Reshaping a nanobody against a RadC-like JAB domain

The target is a RadC-like JAB domain-containing protein from Agrococcus.

Target sequence: MDDTPALPGSLGEVAALVQHGIVRRLWIFLMDDVGVLQPQLQQIDGTPVTPDAYAVLALRRILALVAEPGTSIVVVLERSGSAAPTPDDWAWRDAAVRAAREQALPLDGVLLAHRDGVGPLEPEAPRTLAA

Starting nanobody, numbered sequentially rather than by an antibody scheme: QVQLVETGGGLVQPGGSLRLSCTASGFTFGGYHMNWVRQAPGKGLEWLSLISRGDLFTSYADSVKGRFTISRDNAKNTLYLQMNSLQPDDTAVYFCARSPSLYDDNPLLDIDHWGQGTQVTVSS

Here is the predicted structure of the unmutated complex.
Amino acid sequence: MDDTPALPGSLGEVAALVQHGIVRRLWIFLMDDVGVLQPQLQQIDGTPVTPDAYAVLALRRILALVAEPGTSIVVVLERSGSAAPTPDDWAWRDAAVRAAREQALPLDGVLLAHRDGVGPLEPEAPRTLAA
Amino acid sequence: QVQLVETGGGLVQPGGSLRLSCTASGFTFGGYHMNWVRQAPGKGLEWLSLISRGDLFTSYADSVKGRFTISRDNAKNTLYLQMNSLQPDDTAVYFCARSPSLYDDNPLLDIDHWGQGTQVTVSS
Repeated sequence: MDDTPALPGSLGEVAALVQHGIVRRLWIFLMDDVGVLQPQLQQIDGTPVTPDAYAVLALRRILALVAEPGTSIVVVLERSGSAAPTPDDWAWRDAAVRAAREQALPLDGVLLAHRDGVGPLEPEAPRTLAA
Repeated sequence: QVQLVETGGGLVQPGGSLRLSCTASGFTFGGYHMNWVRQAPGKGLEWLSLISRGDLFTSYADSVKGRFTISRDNAKNTLYLQMNSLQPDDTAVYFCARSPSLYDDNPLLDIDHWGQGTQVTVSS
């Protein structure tokens, strides 16, 4: 148990609040400027497997509503299935990153909520610059 | 003004351990993602590890996964890197770095401030 960290701070709070892989939806949590998770959340129910134009527009509209100084976000993609990310999961992450960047809204991370829990949906280790 | 000051580097034998510290000042430490990056002699920058703001997650480059552990203490404005099972190819200058957001697949591109670095030398 001690070698497997308990879900840290805000991840533990997110994991307690989202359902794990029951339906497809996006969750949007807010953090303040000191990295403390806020009680406000937004959600988009019934997200398609692949981020289509309508779903991406809904995401962008929600991000525009929450974009203000001192606010940052955590995006959680909930879907059924296992922890292993799919190409569609990565496409949703890319859409979320682009939407956040367009609003100059700091993004704290993208998480995947699946059958077995909640964990990061973050790219594998980056390329070294001189490789 | 933003400062990141690394300490804890030094000379260590293969198989040894070191713990690096990075003391932050001039900004709200808990509000930023923090990184460790290294640069071996004559090589480019290699991103090693990240700990997110809010402690949502940590991540590691494959080259150090299982041997290095990133942590932070927001009350002390300090970032840590515990390095175990050190080998000669871990010899490098190690940098503490901060990121305001996680937009890029290459986390080096999200870094806005760097420390001055601390030398780690692994040698018999």

All structures and binding outcomes here are computed, not measured.

Problem: What happens to affinity when the nanobody takes on Ser101 to Gly, Leu102 to Ile and Tyr103 to Leu?

Solution: Predicted affinity falls sharply. In the starting CDR3 loop, Leu102 pairs its backbone with target Leu107, while Tyr103 rests against target Ala100, Arg101 and Leu105. The variant has no reliable pose, so damage to these contacts is only an inference. The starting design remains the baseline, which changes only when a variant beats it.

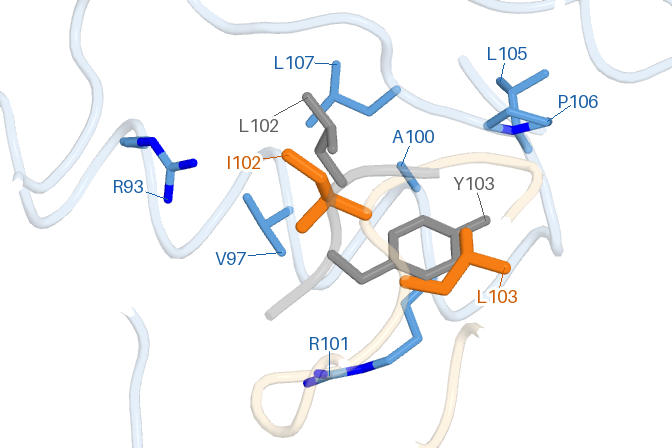
Tyr103 to Leu and Leu102 to Ile, with old side chains gray, new ones orange, and target residues including Arg101, Leu105 and Leu107 blue. In every panel, a dashed line is a polar contact in that particular model; the discussion ignores those that don't recur across predictions.

Problem: Is the variant with Gly54 to Tyr, Asp105 to Ser and Asn106 to Asp a stronger or weaker binder than the baseline?

Solution: Much weaker, by prediction, with no dependable placement. In the baseline, the backbone of Gly54 in CDR2 hydrogen-bonds to target Ser10, a close approach that may leave no room for a ring. The mutations also remove Asp105's salt bridge to target Arg93.

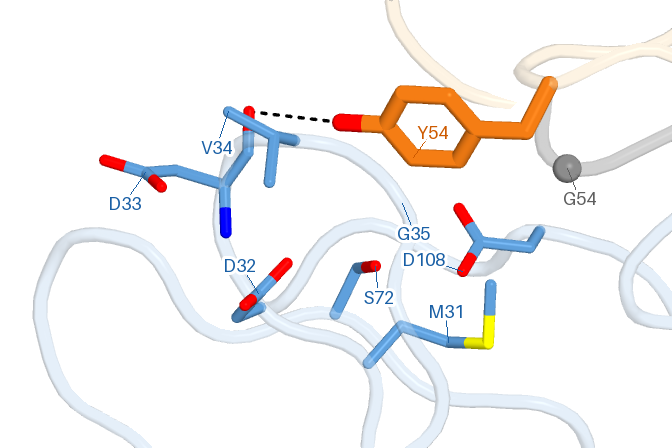
Gly54 to Tyr near target Asp32, Val34 and Gly35.

Problem: Would dropping Gly30 to Ser, Ser52 to Val and Asp105 to Asn from the panel mean missing a better binder?

Solution: Yes, keep this variant; it is predicted to bind far better and becomes the baseline. Binder positions 30 and 52 previously only grazed the target. Now Ser30 hydrogen-bonds to the backbone of target Val34, and Val52 sits against target Asp108.

Asn105 gives up the salt bridge to target Arg93, but escapes the like charge of target Asp94 and meets target Pro123. Elsewhere, binder Trp47 gains a backbone pairing with target Arg127, while binder Tyr103 loses a hydrogen bond to target Arg101. Closer packing and less repulsion may both help, though no single mutation can take the credit.

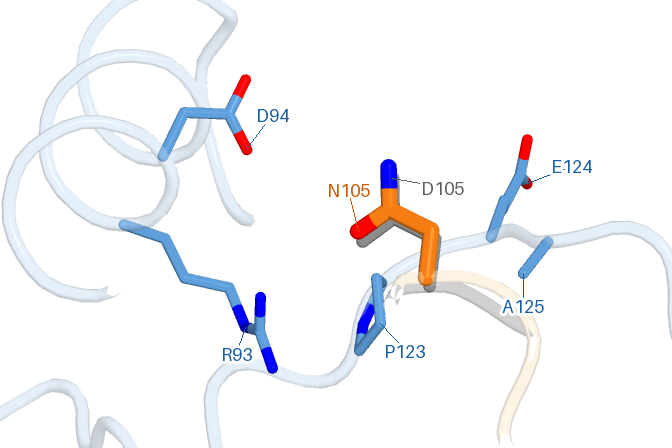
Asp105 to Asn with target Arg93, Asp94 and Pro123.

Problem: How does affinity respond to Thr28 to Met, Phe57 to Tyr and Ser101 to Thr?

Solution: Predicted affinity rises, and all three join the baseline. The longer Met28 settles against target Val34, which threonine only brushed. Tyr57 keeps target Leu111 and Pro120 as neighbors and trades Glu122 for Gly109. Thr101, like serine, touches target Pro106 and hydrogen-bonds to the backbone of target Leu107.

Binder Arg53 also comes to rest on target Val34, while losing its bond to the backbone of target Asp32. Covering that nonpolar valine may contribute, but several contacts shift together.

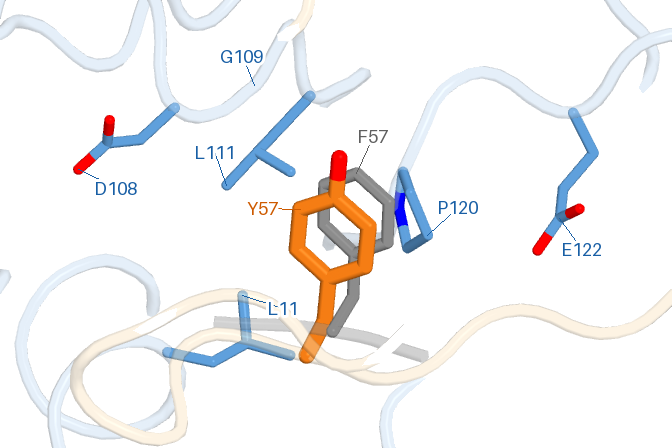
Phe57 to Tyr among target Gly109, Leu111, Pro120 and Glu122.

Problem: Do Asp55 to Glu, Ser59 to Gly and Tyr103 to Thr make a stronger or weaker binder?

Solution: Far weaker, in the model. Tyr103 spans target Val97, Arg101 and Leu107 and hydrogen-bonds to the backbone of target Leu105, whereas the short threonine engages only Arg101. Gly59 loses serine's hydrogen bond to target Glu122, and binder position 55 stays peripheral. Either loss could matter.

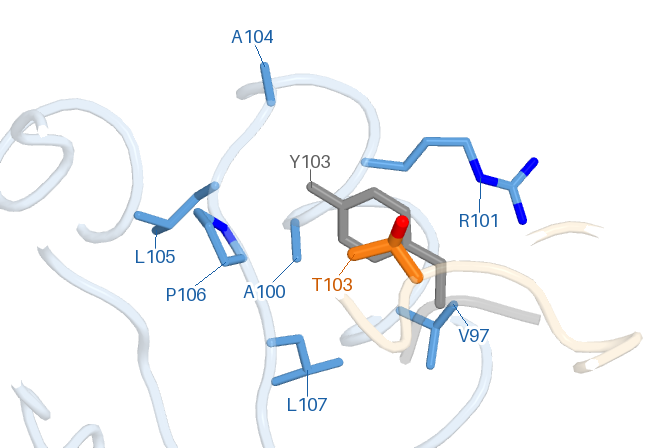
Tyr103 to Thr beside target Val97, Arg101 and Leu105.

Problem: Would setting aside Gly54 to Gln, Pro100 to Ile and Leu108 to Asp cost us a better binder?

Solution: No, drop them; predicted binding declines steeply, and no trustworthy pose emerges. Binder Gly54 and Pro100 make little contact in the baseline, but Leu108 lies against target Thr128 and Leu129. A carboxylate is probably a poor partner for that leucine.

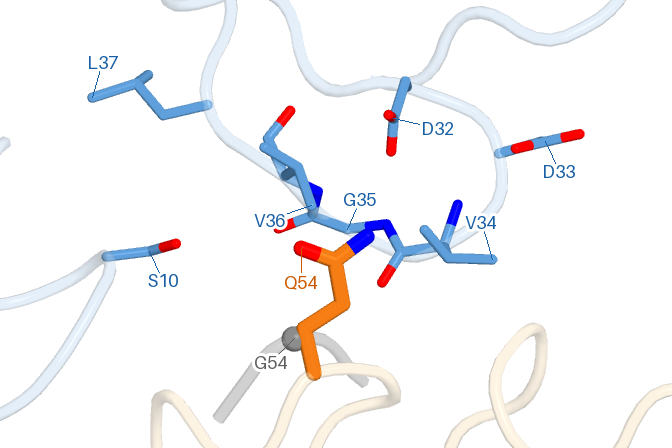
Gln replacing Gly54, laid onto the baseline pose near target Ser10, Val34 and Gly35.

Problem: What do His33 to Ile, Arg53 to His and Tyr103 to Asn do to affinity?

Solution: Computed affinity drops a long way. In the baseline, target Asp108 receives a hydrogen bond from binder His33 and a salt bridge from binder Arg53. Isoleucine's side chain cannot hydrogen-bond, and histidine is shorter than arginine and mostly neutral. With the Tyr103 ring also gone and the pose uncertain, the causes cannot be separated.

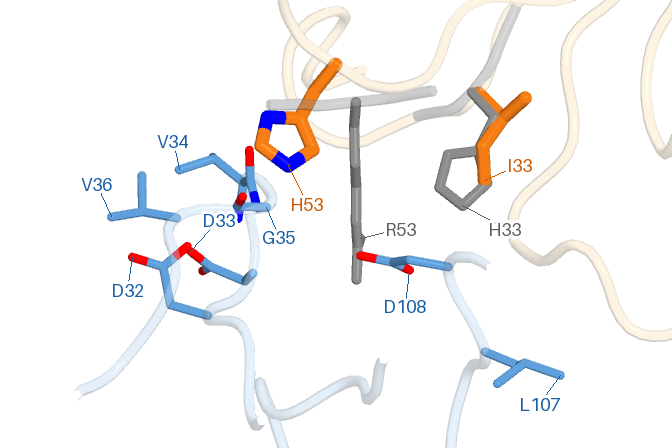
Arg53 to His and His33 to Ile, overlaid on the baseline pose by target Val34 and Asp108.

Problem: Is the nanobody stronger or weaker with Leu56 to Tyr, Leu102 to Ile and Asn106 to Arg?

Solution: It is expected to bind much more weakly, and cannot be placed reliably. Baseline Leu56 nestles among target Ser10, Leu11, Val74 and Asp108, where tyrosine may be too large. Isoleucine branches close to the main chain and might disturb position 102's pairing with target Leu107.

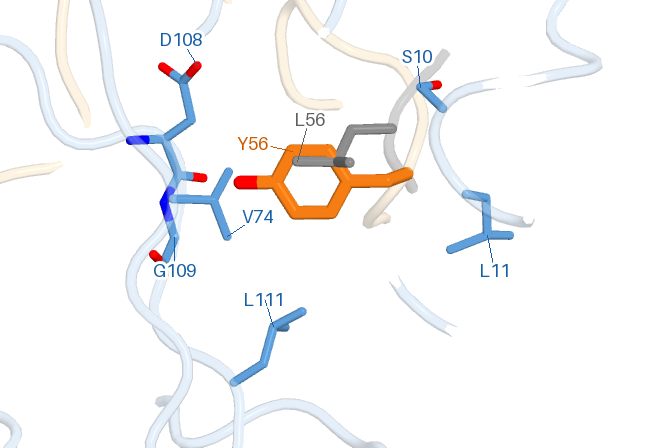
Leu56 to Tyr among target Ser10, Leu11 and Val74.

Problem: If Arg53 to Ala, Asn105 to Leu and Leu109 to Pro leave the panel, does a better binder go with them?

Solution: No; modelled binding is far worse, with no settled pose. Alanine cannot reproduce Arg53's bonds to target Ser72 and Asp108. Leucine lacks the polar amide of Asn105, which hydrogen-bonds to target Arg93 in this baseline, and proline may bend the loop where it meets target Leu129.

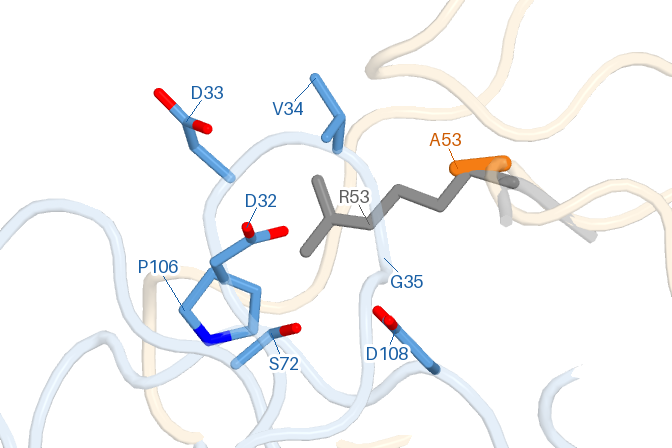
Arg53 to Ala, placed on the baseline pose near target Ser72 and Asp108.

Problem: Where does affinity go with Asp55 to Phe, Asn106 to Glu and Pro107 to Glu?

Solution: Far down, according to the prediction. Baseline Asp55 hardly reaches the target, but Asn106 hydrogen-bonds to the backbone of target Thr128, and Pro107 leans on target Arg127. Adjacent acids and the loss of a rigid proline may unsettle this stretch, though there is no reliable pose to check.

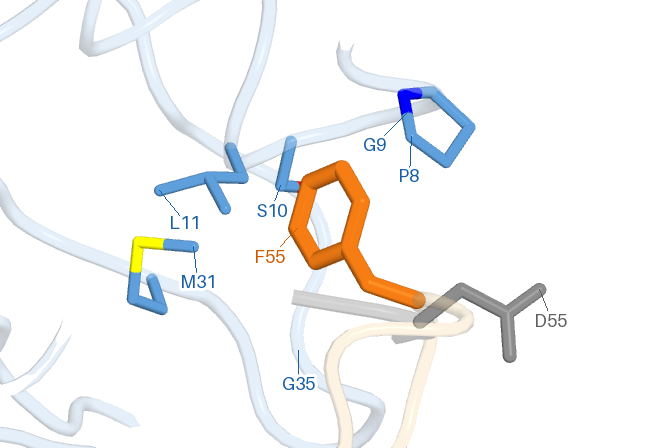
Asp55 to Phe, superimposed on the baseline pose near target Pro8, Gly9 and Ser10.

Problem: Does combining Ser30 to Arg, Tyr103 to Lys and Pro107 to Leu strengthen or weaken binding?

Solution: It greatly weakens predicted binding and leaves the pose in doubt. Ser30 only skims target Val34 in this baseline. Likelier trouble is a flexible, positive lysine replacing the ring beside target Arg101, or the loss of proline against target Arg127.

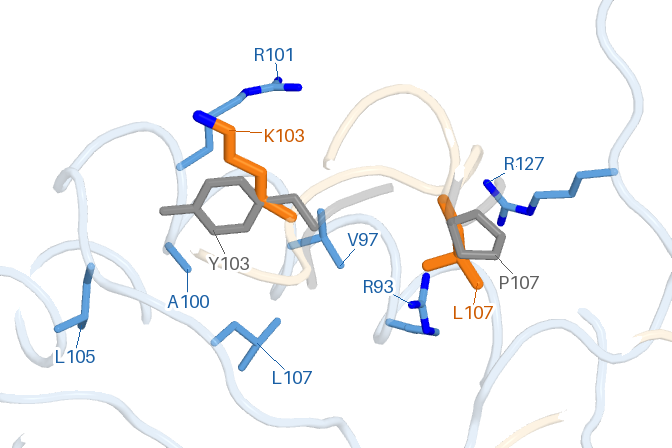
Tyr103 to Lys and Pro107 to Leu with target Val97, Arg101 and Arg127.

Problem: Would skipping Leu102 to Gln, Tyr103 to Thr and Leu108 to Asp mean overlooking a better binder?

Solution: No, skip them; computed binding deteriorates badly, with no convincing pose. The original residues contact target Asp108, Val97 and Leu129, respectively, among others. Making all three more polar probably strips away much of CDR3's packing.

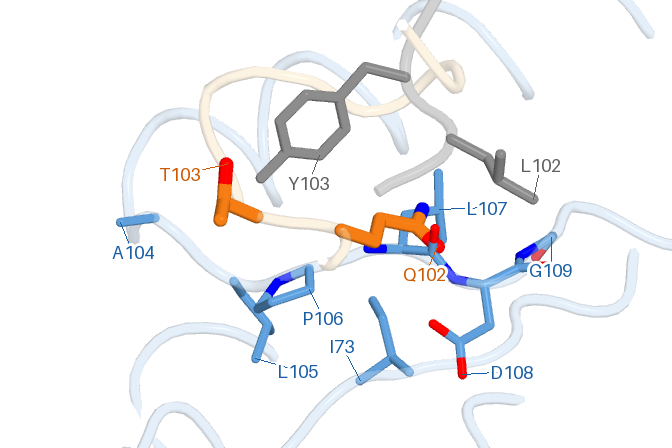
Tyr103 to Thr and Leu102 to Gln, laid onto the baseline pose along target Leu105 through Asp108.

Problem: What happens to affinity with Gly54 to Arg, Asn105 to Trp and Leu108 to Tyr?

Solution: Predicted affinity plunges. Each mutation adds bulk, at sites facing target Val34, Trp90 and Leu129, respectively. Crowding is plausible, but the variant's placement is too uncertain to show it.

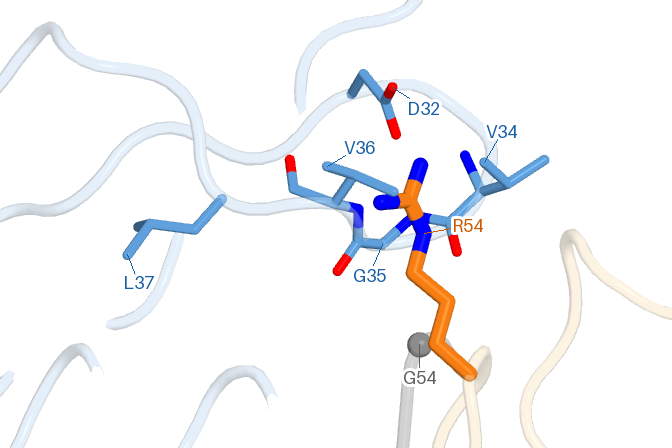
Gly54 to Arg, overlaid on the baseline pose near target Val34, Gly35 and Val36.

Problem: Is the variant with Arg53 to Tyr, Tyr103 to Met and Asn105 to Phe stronger or weaker than the baseline?

Solution: Much weaker, as modelled, and without a credible pose. The old residues form polar bonds to target Asp108, Leu105 and Arg93, respectively. Large, mostly nonpolar replacements apparently do not compensate.

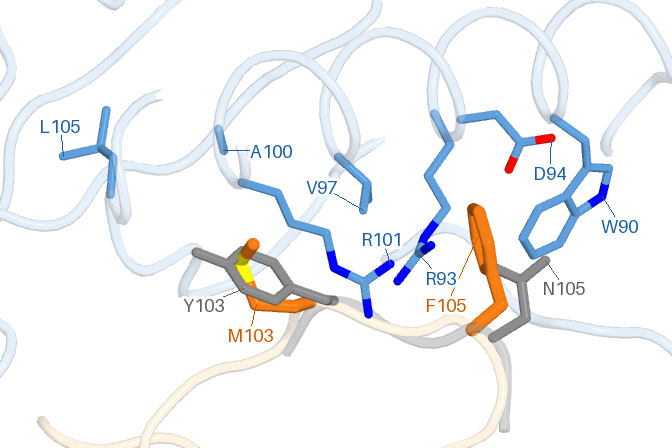
Tyr103 to Met and Asn105 to Phe beside target Trp90, Arg93 and Val97.

Problem: Would we miss a better binder by discarding Met28 to Leu, Arg53 to Ser and Leu108 to Arg?

Solution: No; predicted binding is far poorer, and the pose is unresolved. Leu28 stays nonpolar, but Ser53 cannot form the salt bridge to target Asp108, and Arg108 puts a charge where leucine met target Leu129. Those two mutations seem the likelier causes.

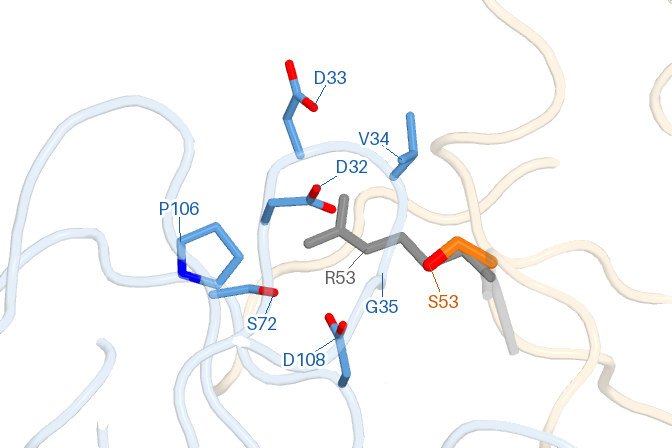
Arg53 to Ser, placed on the baseline pose by target Val34, Ser72 and Asp108.

Problem: How do Ser30 to Arg, Tyr103 to Ile and Asn106 to Asp affect affinity?

Solution: Modelled affinity falls heavily. Arg30 gains contact with target Val34, and Ile103 still covers target Val97, Arg101 and Leu107, but the hydrogen bond to target Leu105 disappears. Asp106 loses the bond to target Thr128, binder Trp47 loses its backbone pairing with target Arg127, and binder Leu109 leaves target Leu129. These losses seem to outweigh the gains, which include a hydrogen bond from binder Tyr57 to target Glu122.

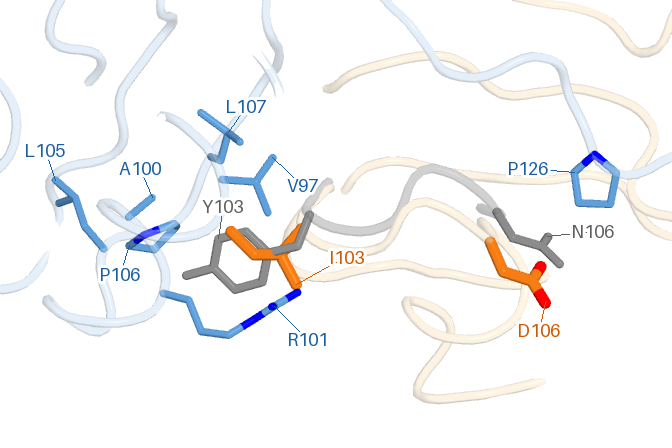
Tyr103 to Ile and Asn106 to Asp with target Val97, Arg101, Leu105 and Pro126.

Problem: Do Arg53 to Ile, Tyr57 to Phe and Asp104 to Asn give a stronger or weaker binder?

Solution: A far weaker one is predicted, with no secure pose. Phe57 was accommodated in earlier baselines, and Asp104 scarcely touches target Arg93. Suspicion therefore falls on losing Arg53's bonds to target Ser72 and Asp108, although that mutation is not tested alone.

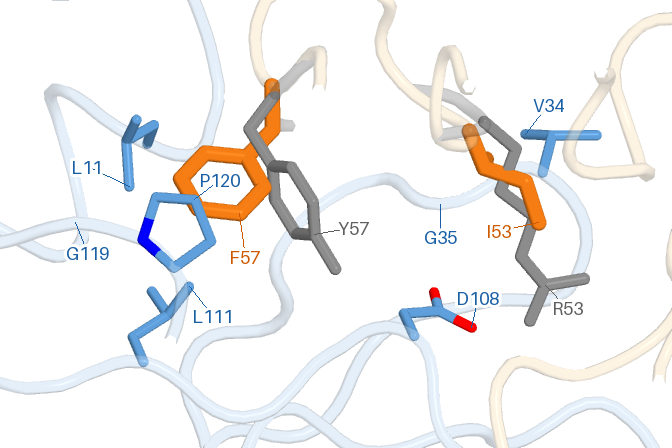
Arg53 to Ile and Tyr57 to Phe, laid onto the baseline pose near target Asp108, Leu111 and Pro120.

The best design overall carries Thr28 to Met, Gly30 to Ser, Ser52 to Val, Phe57 to Tyr, Ser101 to Thr and Asp105 to Asn. It has a confidently modelled interface and is predicted to bind far better than the starting nanobody.

Final sequence: QVQLVETGGGLVQPGGSLRLSCTASGFMFSGYHMNWVRQAPGKGLEWLSLIVRGDLYTSYADSVKGRFTISRDNAKNTLYLQMNSLQPDDTAVYFCARSPTLYDNNPLLDIDHWGQGTQVTVSS

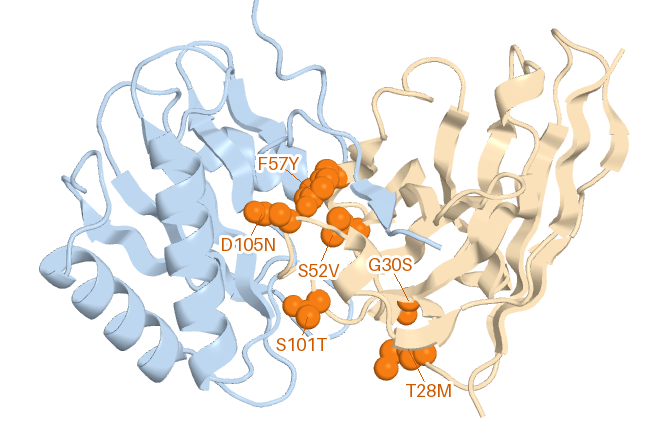
The final complex, with the target pale blue, the binder pale orange and the mutated side chains as orange spheres.

For this target, the predictions favor a binder that meets target Asp108 with a positive Arg53 and a hydrogen-bonding His33. They favor tyrosine at binder position 103, which combines packing with a bond to the target's backbone, supported by Thr101 and Leu102 along target Leu107. Around these, they favor nonpolar Met28, Val52 and Leu56, an aromatic residue at 57 and a neutral amide at 105. Binder Trp47, Asn106, Pro107, Leu108 and Leu109 hold the target's Arg127 to Leu129 stretch through hydrogen bonds and packing.

The predictions disfavor variants that replace binder Arg53 or Tyr103, enlarge Gly54, or put charges at binder positions 106 to 108. Because the mutations always come in groups, these preferences are inferred from recurring patterns rather than isolated effects.